# Shaping a nanobody against an RNA 2',3'-cyclic phosphodiesterase

The target was an RNA 2',3'-cyclic phosphodiesterase from Gammaproteobacteria. The site lay along a helix near its N terminus and took in the following loop, a short helical segment and a loop near the C terminus.

Target sequence: MSEERYFFALWPDETVRYRLSTLAHTSEPGEGRRHNAKDLHMTLVFLGQIAPSQKRCIEDVADGIRGAPIELSIDRTGYWSRPRIFWASPGETPPALSQLVVDLNNGLTGCGHEPEERSYKPHVTLYRKARRVVPQQLAEPIVWQVNEFVLASSANPGSSGTRYQVLRRWALG

The binder was a nanobody of 115 residues, which began as: QVQLQESGGGLVQAGGSLRLSCAVSGITVSEAFFYWYRQAPGKQRELVAIIMSRRYIAYADSAKGRFTISRDNTKNTVYLQMDNLKPEDTAVYYCNAESDDGEYWGQGTQVTVSS

Co-folded model of the target and the binder:
Amino acid sequence: MSEERYFFALWPDETVRYRLSTLAHTSEPGEGRRHNAKDLHMTLVFLGQIAPSQKRCIEDVADGIRGAPIELSIDRTGYWSRPRIFWASPGETPPALSQLVVDLNNGLTGCGHEPEERSYKPHVTLYRKARRVVPQQLAEPIVWQVNEFVLASSANPGSSGTRYQVLRRWALG
Amino acid sequence: QVQLQESGGGLVQAGGSLRLSCAVSGITVSEAFFYWYRQAPGKQRELVAIIMSRRYIAYADSAKGRFTISRDNTKNTVYLQMDNLKPEDTAVYYCNAESDDGEYWGQGTQVTVSS
């Protein structure tokens, strides 16, 4: 039984994708499964499995979002030992990004989605099942101009070879 | 289905040159990202070069200025031109491809640089 999982995300353009993938390949944490370059993304809100009727509701919420464009400066890497992921992130969360996540979560409660209790921590997962790696500050930040957000899905989240699919895009600004 | 076959390795004197080839089948080289890695005895595998598009190529510090990665879409082949070789370049060299369907590795080709 295949069960799609849904999430809202920022999806890198070609240039940002190349730079993030190069960062992943040059970092080499010793162990772990590197995300495919074409799967690199920054999650906004994870939705999980949703019923077909809920999908229309969540898309209607996204239709109403009036967010500003976001400039991200991915300037560091890090490691979270509990999930064993190696990631890249901005040092400071842009206010427009925080507001987008808040607006999505607020609207999605009307679709039956319960927001995460933990504070939002923007990151791009580069490796899963990684060993501890010393966090680094990037000498040259990866600048990511964000003018849209997406709804994406995966067929088998958490399995080897998981592939994501961008389903819809919404403009910011 | 997807197969990567390296060739072009061998024994060469320090200061010499070799051209490695990675013949690709099952996908076209324009649809994937390609990497050269190497592994010396007793050491971890390390990145040498990256080619993701005509305009995006990157090299490890140890390779900059001496190695050139390229691809030939008509021959469906990725190359690593290695110039001014040093004994420290002695290793098994591996071709690696990253496509929508997954990641693939070749069997490797031995490069030995004598002093």
């Amino acid at each position: 039984m295949s069960e799609e999982r849904y999430f809202f995300a920022l999806w890198p353009d070609e240039t940002v994708r190349y730079r993030l993938s190069t960062l992943a390949h040059t970092s080499e944490p010793g162990e772990g499964r590197r995300h495919n370059a074409k799967d690199l993304h920054m999650t906004l809100v994870f939705l999980g499995q949703i019923a077909p009727s809920q999908k229309r509701c969540i898309e209607d919420v996204a239709d109403g979002i009036r967010g500003a464009p976001i400039e991200l400066s991915i300037d560091r890497t890090g490691y979270w030992s509990r999930p064993r992921i190696f990631w890249a992130s901005p040092g400071e969360t842009p206010p427009a990004l925080s507001q987008l996540v808040v607006d999505l979560n607020n609207g999605l409660t009307g679709c039956g989605h319960e927001p995460e209790e933990r504070s939002y921590k923007p990151h791009v997962t580069l490796y899963r099942k990684a060993r501890r790696v010393v966090p680094q500050q990037l000498a040259e930040p990866i600048v990511w101009q964000v003018n849209e957000f997406v709804l994406a899905s995966s067929a088998n989240p958490g399995s080897s070879g998981t592939r994501y699919q961008v389903l819809r895009r919404w403009a910011l600004g | 289905q997807v197969q990567l076959q390296e060739s072009g390795g061998g024994l060469v004197q320090a200061g010499g040159s070799l051209r490695l080839s990675c013949a690709v089948s099952g996908i076209t080289v324009s649809e994937a990202f390609f990497y050269w890695y190497r592994q010396a005895p007793g050491k971890q595998r390390e990145l040498v070069a990256i080619i993701m598009s005509r305009r995006y190529i990157a090299y490890a510090d140890s390779a900059k200025g001496r190695f050139t990665i390229s691809r030939d879409n008509t021959k469906n082949t990725v190359y690593l031109q290695m110039d001014n070789l040093k004994p420290e370049d002695t290793a098994v060299y591996y071709c690696n491809a990253e496509s929508d369907d997954g990641e693939y590795w070749g069997q490797g080709t031995q490069v030995t640089v004598s002093s």

All structures and binding effects here were computed from models of the complex, and none was measured. Numbering runs sequentially along each chain, without an antibody scheme.

In the starting model, the binder's Tyr35, Tyr37 and Leu47 gathered around target His25, while CDR2 lay against Tyr18, Ser21 and Thr22 of the same helix. Acidic CDR3 residues paired with target Arg34 and Lys38. Each trial mutated the best design so far, called the reference, and was compared with it.

## 1. Proline in place of Gly102

The variant with proline in place of Gly102, in CDR3, lost predicted affinity. The glycine had only grazed target Asn36, and the mutant could not be placed reliably on the target. With so little direct contact to lose, the cost may have come from proline restricting the loop's backbone. Glycine stayed.

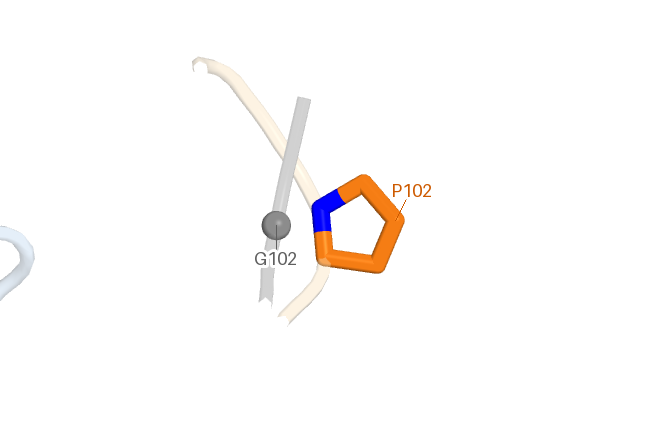
Proline (orange) in place of Gly102 (gray), with no target residue, otherwise drawn in blue, close enough to appear. Here and below, any dashes link polar atoms that lie close in one sampled model; the discussion ignores those that don't recur across predictions.

## 2. Serines in place of Phe33 and Gly102

Introducing serine in place of both Phe33 and Gly102 brought a decline in predicted binding. Phe33, in CDR1, had rested against target Ala37 and Lys38, whereas Gly102 hardly reached Asn36. No dependable model of the new complex emerged. Losing the aromatic packing was a plausible cause, but the two mutations could not be judged separately, and neither was kept.

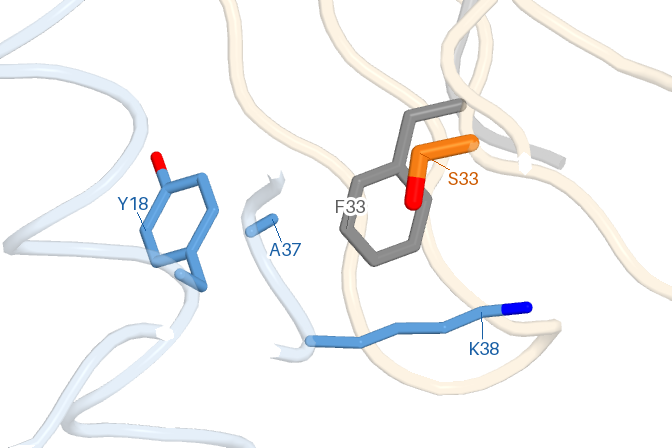
Serine in place of Phe33, with target Tyr18, Ala37 and Lys38.

## 3. Histidine in place of Ala58

With histidine in place of Ala58, in CDR2, computed binding came out stronger than for the reference. Alanine had scarcely reached target Thr22, but the imidazole lay against Tyr18, Thr22 and Thr26. These residues occupy successive turns on one face of the helix, so the larger side chain probably covered surface that a methyl group had left open. His58 was carried forward.

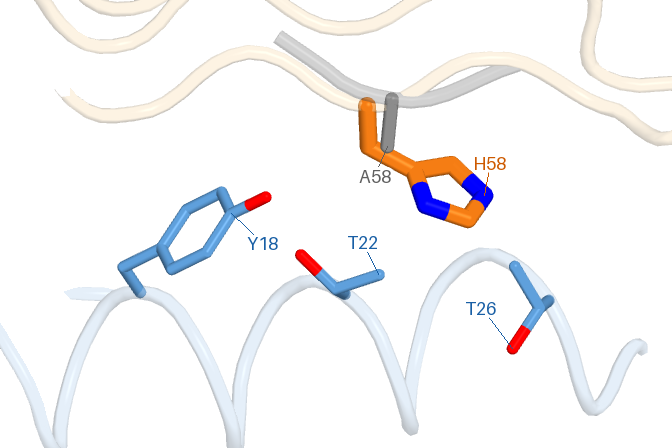
Histidine in place of Ala58, with target Tyr18, Thr22 and Thr26.

## 4. Tyrosine in place of Met52

The variant with tyrosine in place of Met52, also in CDR2, gained a great deal of predicted affinity. Methionine had packed against target Tyr18 and Ser21. Tyrosine preserved that packing and added hydrogen bonds to the side chains of Ser21 and Thr22 and to the backbone of Tyr18 and Thr22. A rigid ring tipped with a hydroxyl seemed well suited to this partly aromatic, partly polar surface.

Elsewhere, binder Phe33 gained contact with target Tyr18, while binder Tyr56 lost its packing against Glu14 and the backbone of binder Ile57 lost its hydrogen bond to Tyr18. This design became the reference.

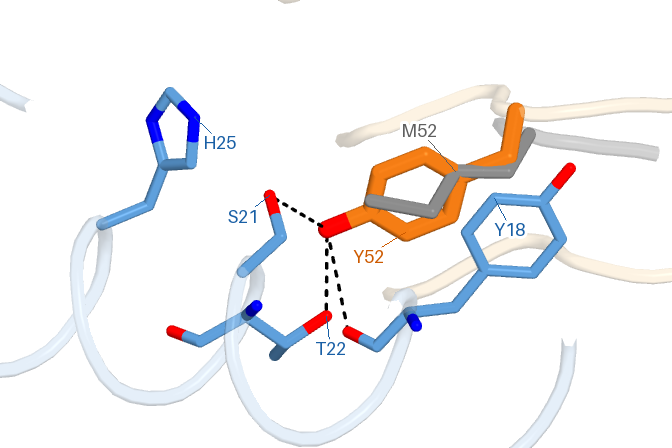
Tyrosine in place of Met52, with target Tyr18, Ser21, Thr22 and His25.

## 5. Histidine in place of Tyr56

Putting histidine in place of Tyr56 led to a decline in modelled binding. This CDR2 tyrosine had leaned on target Tyr18 and hydrogen-bonded to Thr15. Histidine kept the packing but lost the bond, probably because its shorter side chain could not span the distance. Tyr56 was retained.

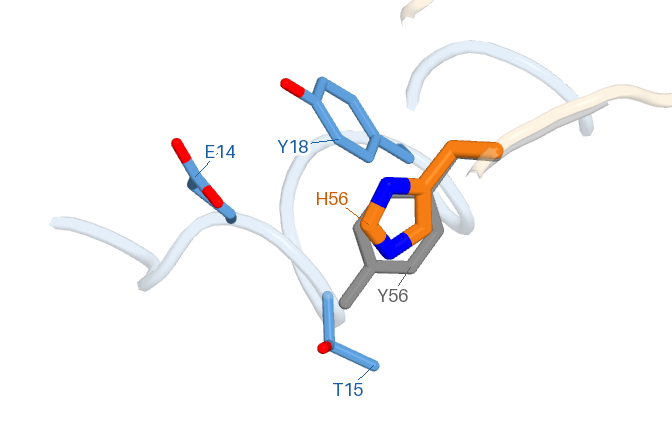
Histidine in place of Tyr56, with target Glu14, Thr15 and Tyr18.

## 6. Valine in place of Ile50

With valine in place of Ile50, in CDR2, predicted binding came out far weaker than for the reference. Isoleucine had sat against target Thr22 and His25, and the valine variant found no convincing position on the target. Valine is only one carbon smaller, which suggested that close filling of this space mattered, although no reliable structure could confirm it. Ile50 stayed.

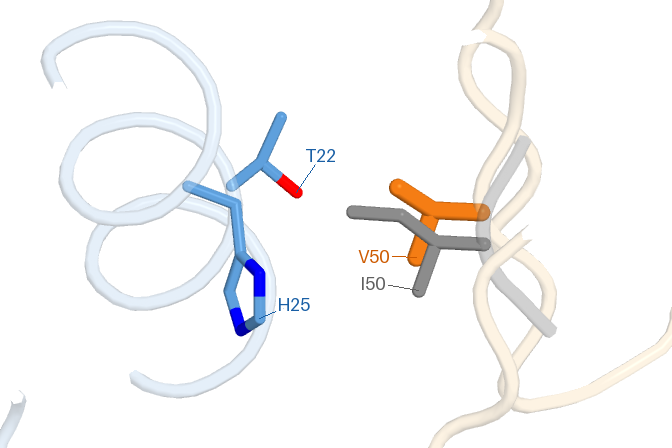
Valine in place of Ile50, with target Thr22 and His25.

## 7. Arginine in place of Gly102

The variant with arginine in place of Gly102 suffered a large loss of predicted affinity. In the reference, the glycine now brushed target Ser160 and Gly161; arginine merely brushed Asn36 instead.

The larger changes fell on its CDR3 neighbours. Ser99 lost its backbone hydrogen bond to target Asn36, and Asp100 lost both its salt bridge to Lys38 and its backbone pairing with Thr162. New contacts formed from binder Tyr56 to target Glu14, Glu98 to Arg34 and Asp100 to Asn36, but evidently did not compensate. A side chain at position 102 appeared to disturb how the loop sat, and the mutation was dropped.

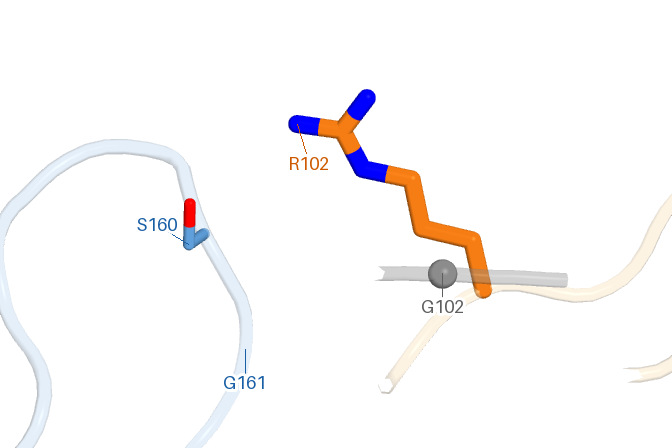
Arginine in place of Gly102, with target Ser160 and Gly161.

## 8. Tyrosine in place of Asp101, aspartate in place of Glu103

Introducing tyrosine in place of Asp101 and aspartate in place of Glu103, both in CDR3, gave an improvement in predicted binding. Their own contacts changed little: position 101 still skimmed target Ser160 and Gly161, and the shorter acid at 103 kept the salt bridge to Arg34.

The gains appeared elsewhere. Binder Glu98 formed a salt bridge to target Arg34, Phe33 packed against Lys38, and Tyr56 regained Glu14. The nanobody may have settled slightly differently, but neither mutation could be credited alone. Both entered the reference.

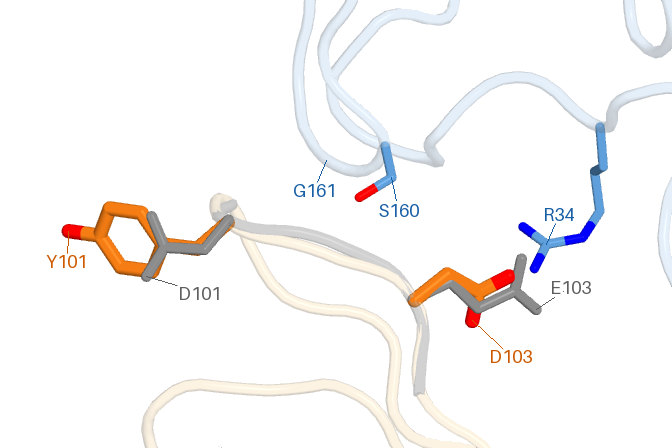
Aspartate in place of Glu103 and tyrosine in place of Asp101, with target Arg34, Ser160 and Gly161.

## 9. Leucine in place of Tyr101

With leucine in place of Tyr101, computed binding came out about equal to the reference. Leucine made the same glancing contact with target Ser160 and Gly161 and also grazed Ser159. The aromatic ring therefore seemed dispensable at this edge of the interface. With nothing gained, Tyr101 remained.

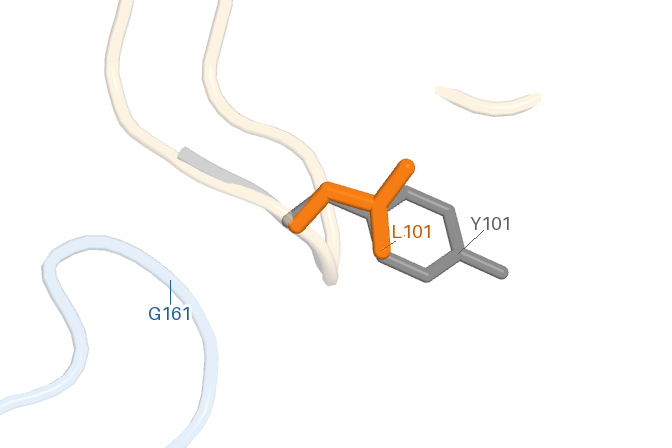
Leucine in place of Tyr101, with target Gly161.

## 10. Valine in place of Tyr52

The variant with valine in place of Tyr52 lost much of its predicted affinity, and its placement on the target became uncertain. Tyrosine had engaged target Tyr18, Ser21 and Thr22 through packing and hydrogen bonds. Valine has neither the reach nor the hydroxyl, and together with the earlier methionine comparison, this suggested that hydrophobicity alone served the position poorly. Tyr52 was kept.

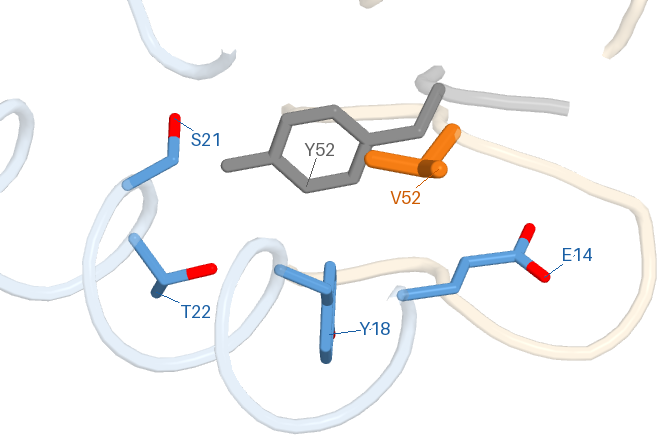
Valine in place of Tyr52, with target Glu14, Tyr18, Ser21 and Thr22.

## 11. Isoleucine in place of Glu98

Putting isoleucine in place of Glu98, in CDR3, produced a steep decline in modelled binding. Glutamate had formed a salt bridge with target Arg34, lain against Asn36 and accepted a hydrogen bond from the backbone of Ala37. The mutant gave no trustworthy complex to inspect, but a hydrocarbon side chain can make neither polar interaction, which probably explained the loss. Glu98 stayed.

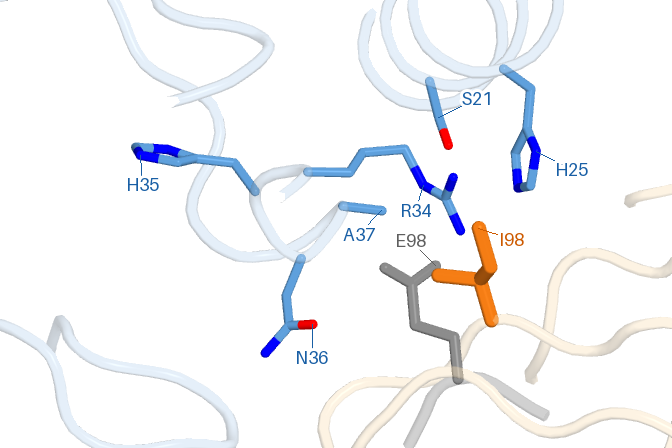
Isoleucine in place of Glu98, with target residues including Arg34, Asn36 and Ala37.

## 12. Arginine in place of Tyr35

With arginine in place of Tyr35, in CDR1, predicted binding came out much weaker than for the reference. Tyrosine had both packed against target His25 and hydrogen-bonded to it. The arginine variant had no well-defined binding mode. A flexible, charged chain was presumably a poor substitute for the phenol ring, and nearby target Arg34 may have repelled it. The reference was unchanged.

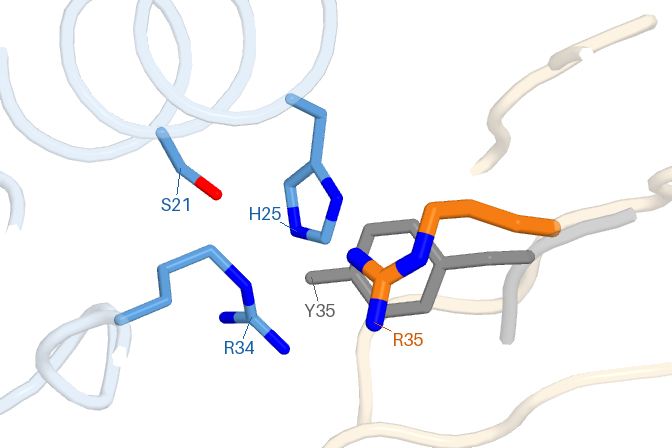
Arginine in place of Tyr35, with target Ser21, His25 and Arg34.

## 13. Histidine in place of Tyr101

The variant with histidine in place of Tyr101 roughly kept its predicted affinity. Like tyrosine, histidine touched target Ser160 and Gly161 only lightly. Tyrosine, leucine and histidine had now performed similarly, as might be expected of a side chain so loosely engaged. Tyr101 was left in place.

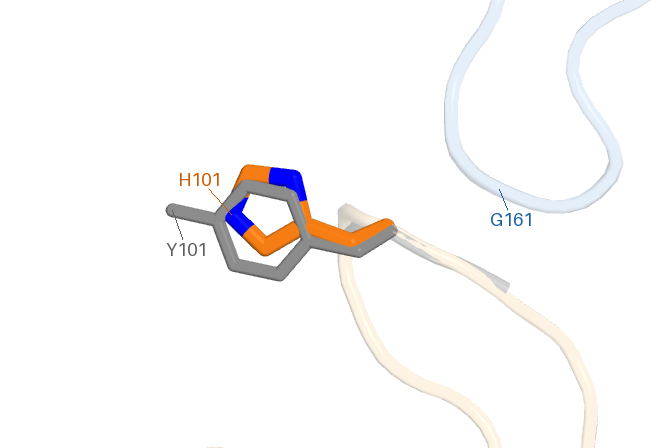
Histidine in place of Tyr101, with target Gly161.

## 14. Phenylalanine in place of Tyr35, leucine in place of Gly102

Introducing phenylalanine in place of Tyr35 and leucine in place of Gly102 brought a sharp decline in computed binding. Phenylalanine still lay against target His25 but, lacking the hydroxyl, lost the hydrogen bond. Leucine made only marginal contact with target Asn36 and Ser160.

Binder Tyr101 gained packing against target Asp39 and Arg163, while Phe33 lost its contact with Lys38. The backbone hydrogen bonds from binder Ser99 to Asn36 and between Asp100 and Thr162 also disappeared, as they had with arginine at 102. That echo hinted at a disturbed CDR3, though the cost could not be divided between the mutations. Both were discarded.

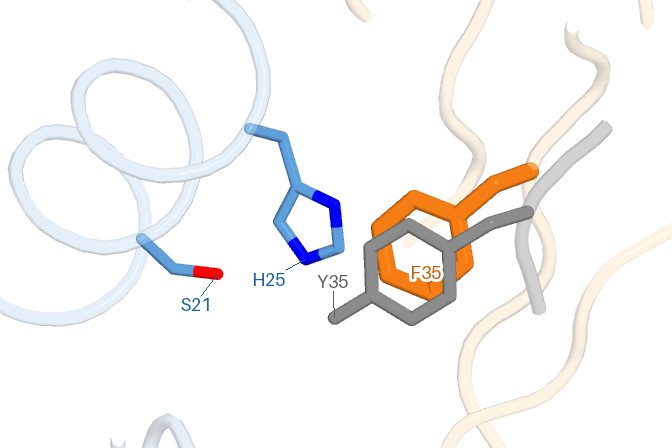
Phenylalanine in place of Tyr35, with target Ser21 and His25.

## 15. Tyrosine in place of Glu98

With tyrosine in place of Glu98, predicted binding came out far weaker than for the reference. No reliable arrangement emerged to show what replaced glutamate's contacts with target Arg34, Asn36 and Ala37. Tyrosine can form hydrogen bonds, yet it fared badly as isoleucine had, suggesting that the position needed glutamate's charge, its slender shape or both. Glu98 was retained.

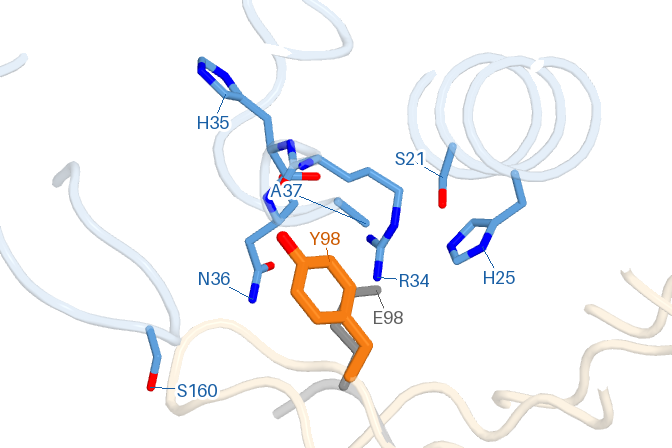
Tyrosine in place of Glu98, laid onto the reference's pose, with target residues including Arg34, Asn36 and Ala37.

## The resulting design

The best design was the one from trial 8, with tyrosine in place of Met52, histidine in place of Ala58, tyrosine in place of Asp101 and aspartate in place of Glu103. It was predicted to bind far better than the starting nanobody, and its interface was modelled with confidence.

Final sequence: QVQLQESGGGLVQAGGSLRLSCAVSGITVSEAFFYWYRQAPGKQRELVAIIYSRRYIHYADSAKGRFTISRDNTKNTVYLQMDNLKPEDTAVYYCNAESDYGDYWGQGTQVTVSS

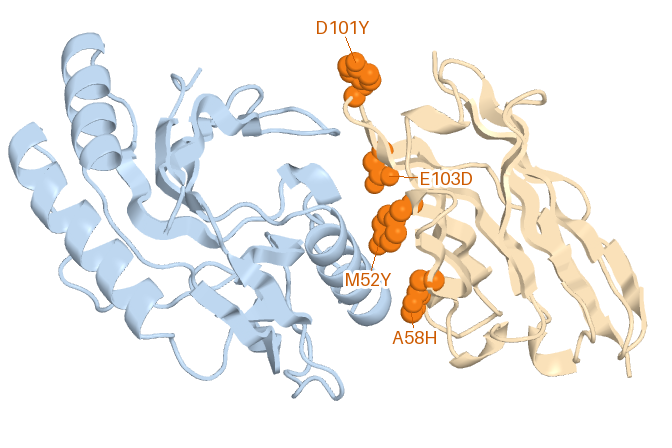
The final complex, with the target pale blue, the binder pale orange and the side chains that differ from the start as orange spheres.

## What this target wants from a binder

Along the target helix, the predictions favored close packing combined with hydrogen bonds. Binder Tyr52, against target Tyr18, Ser21 and Thr22, gave the clearest gain. Tyrosine was also preferred at 35, facing His25, and at 56, reaching Thr15. Isoleucine at 50 and histidine at 58, both against Thr22 in the final model, did better than smaller residues. Binder Phe33 and the framework residues Tyr37, Arg45 and Leu47 made contacts too, but were not tested individually.

In CDR3, the predictions favored acids facing the target's basic residues, most clearly Glu98 beside Arg34. Binder Asp103 shared that arginine, and Asp100, never mutated, paired with Lys38. Position 101 tolerated varied side chains, whereas every variant that replaced Gly102, alone or with another mutation, did worse despite its slight contact with the target. The changes to avoid, on these models, were shrinking the side chains against the helix, giving up their hydrogen bonds, removing the acid at 98 and adding a side chain at 102.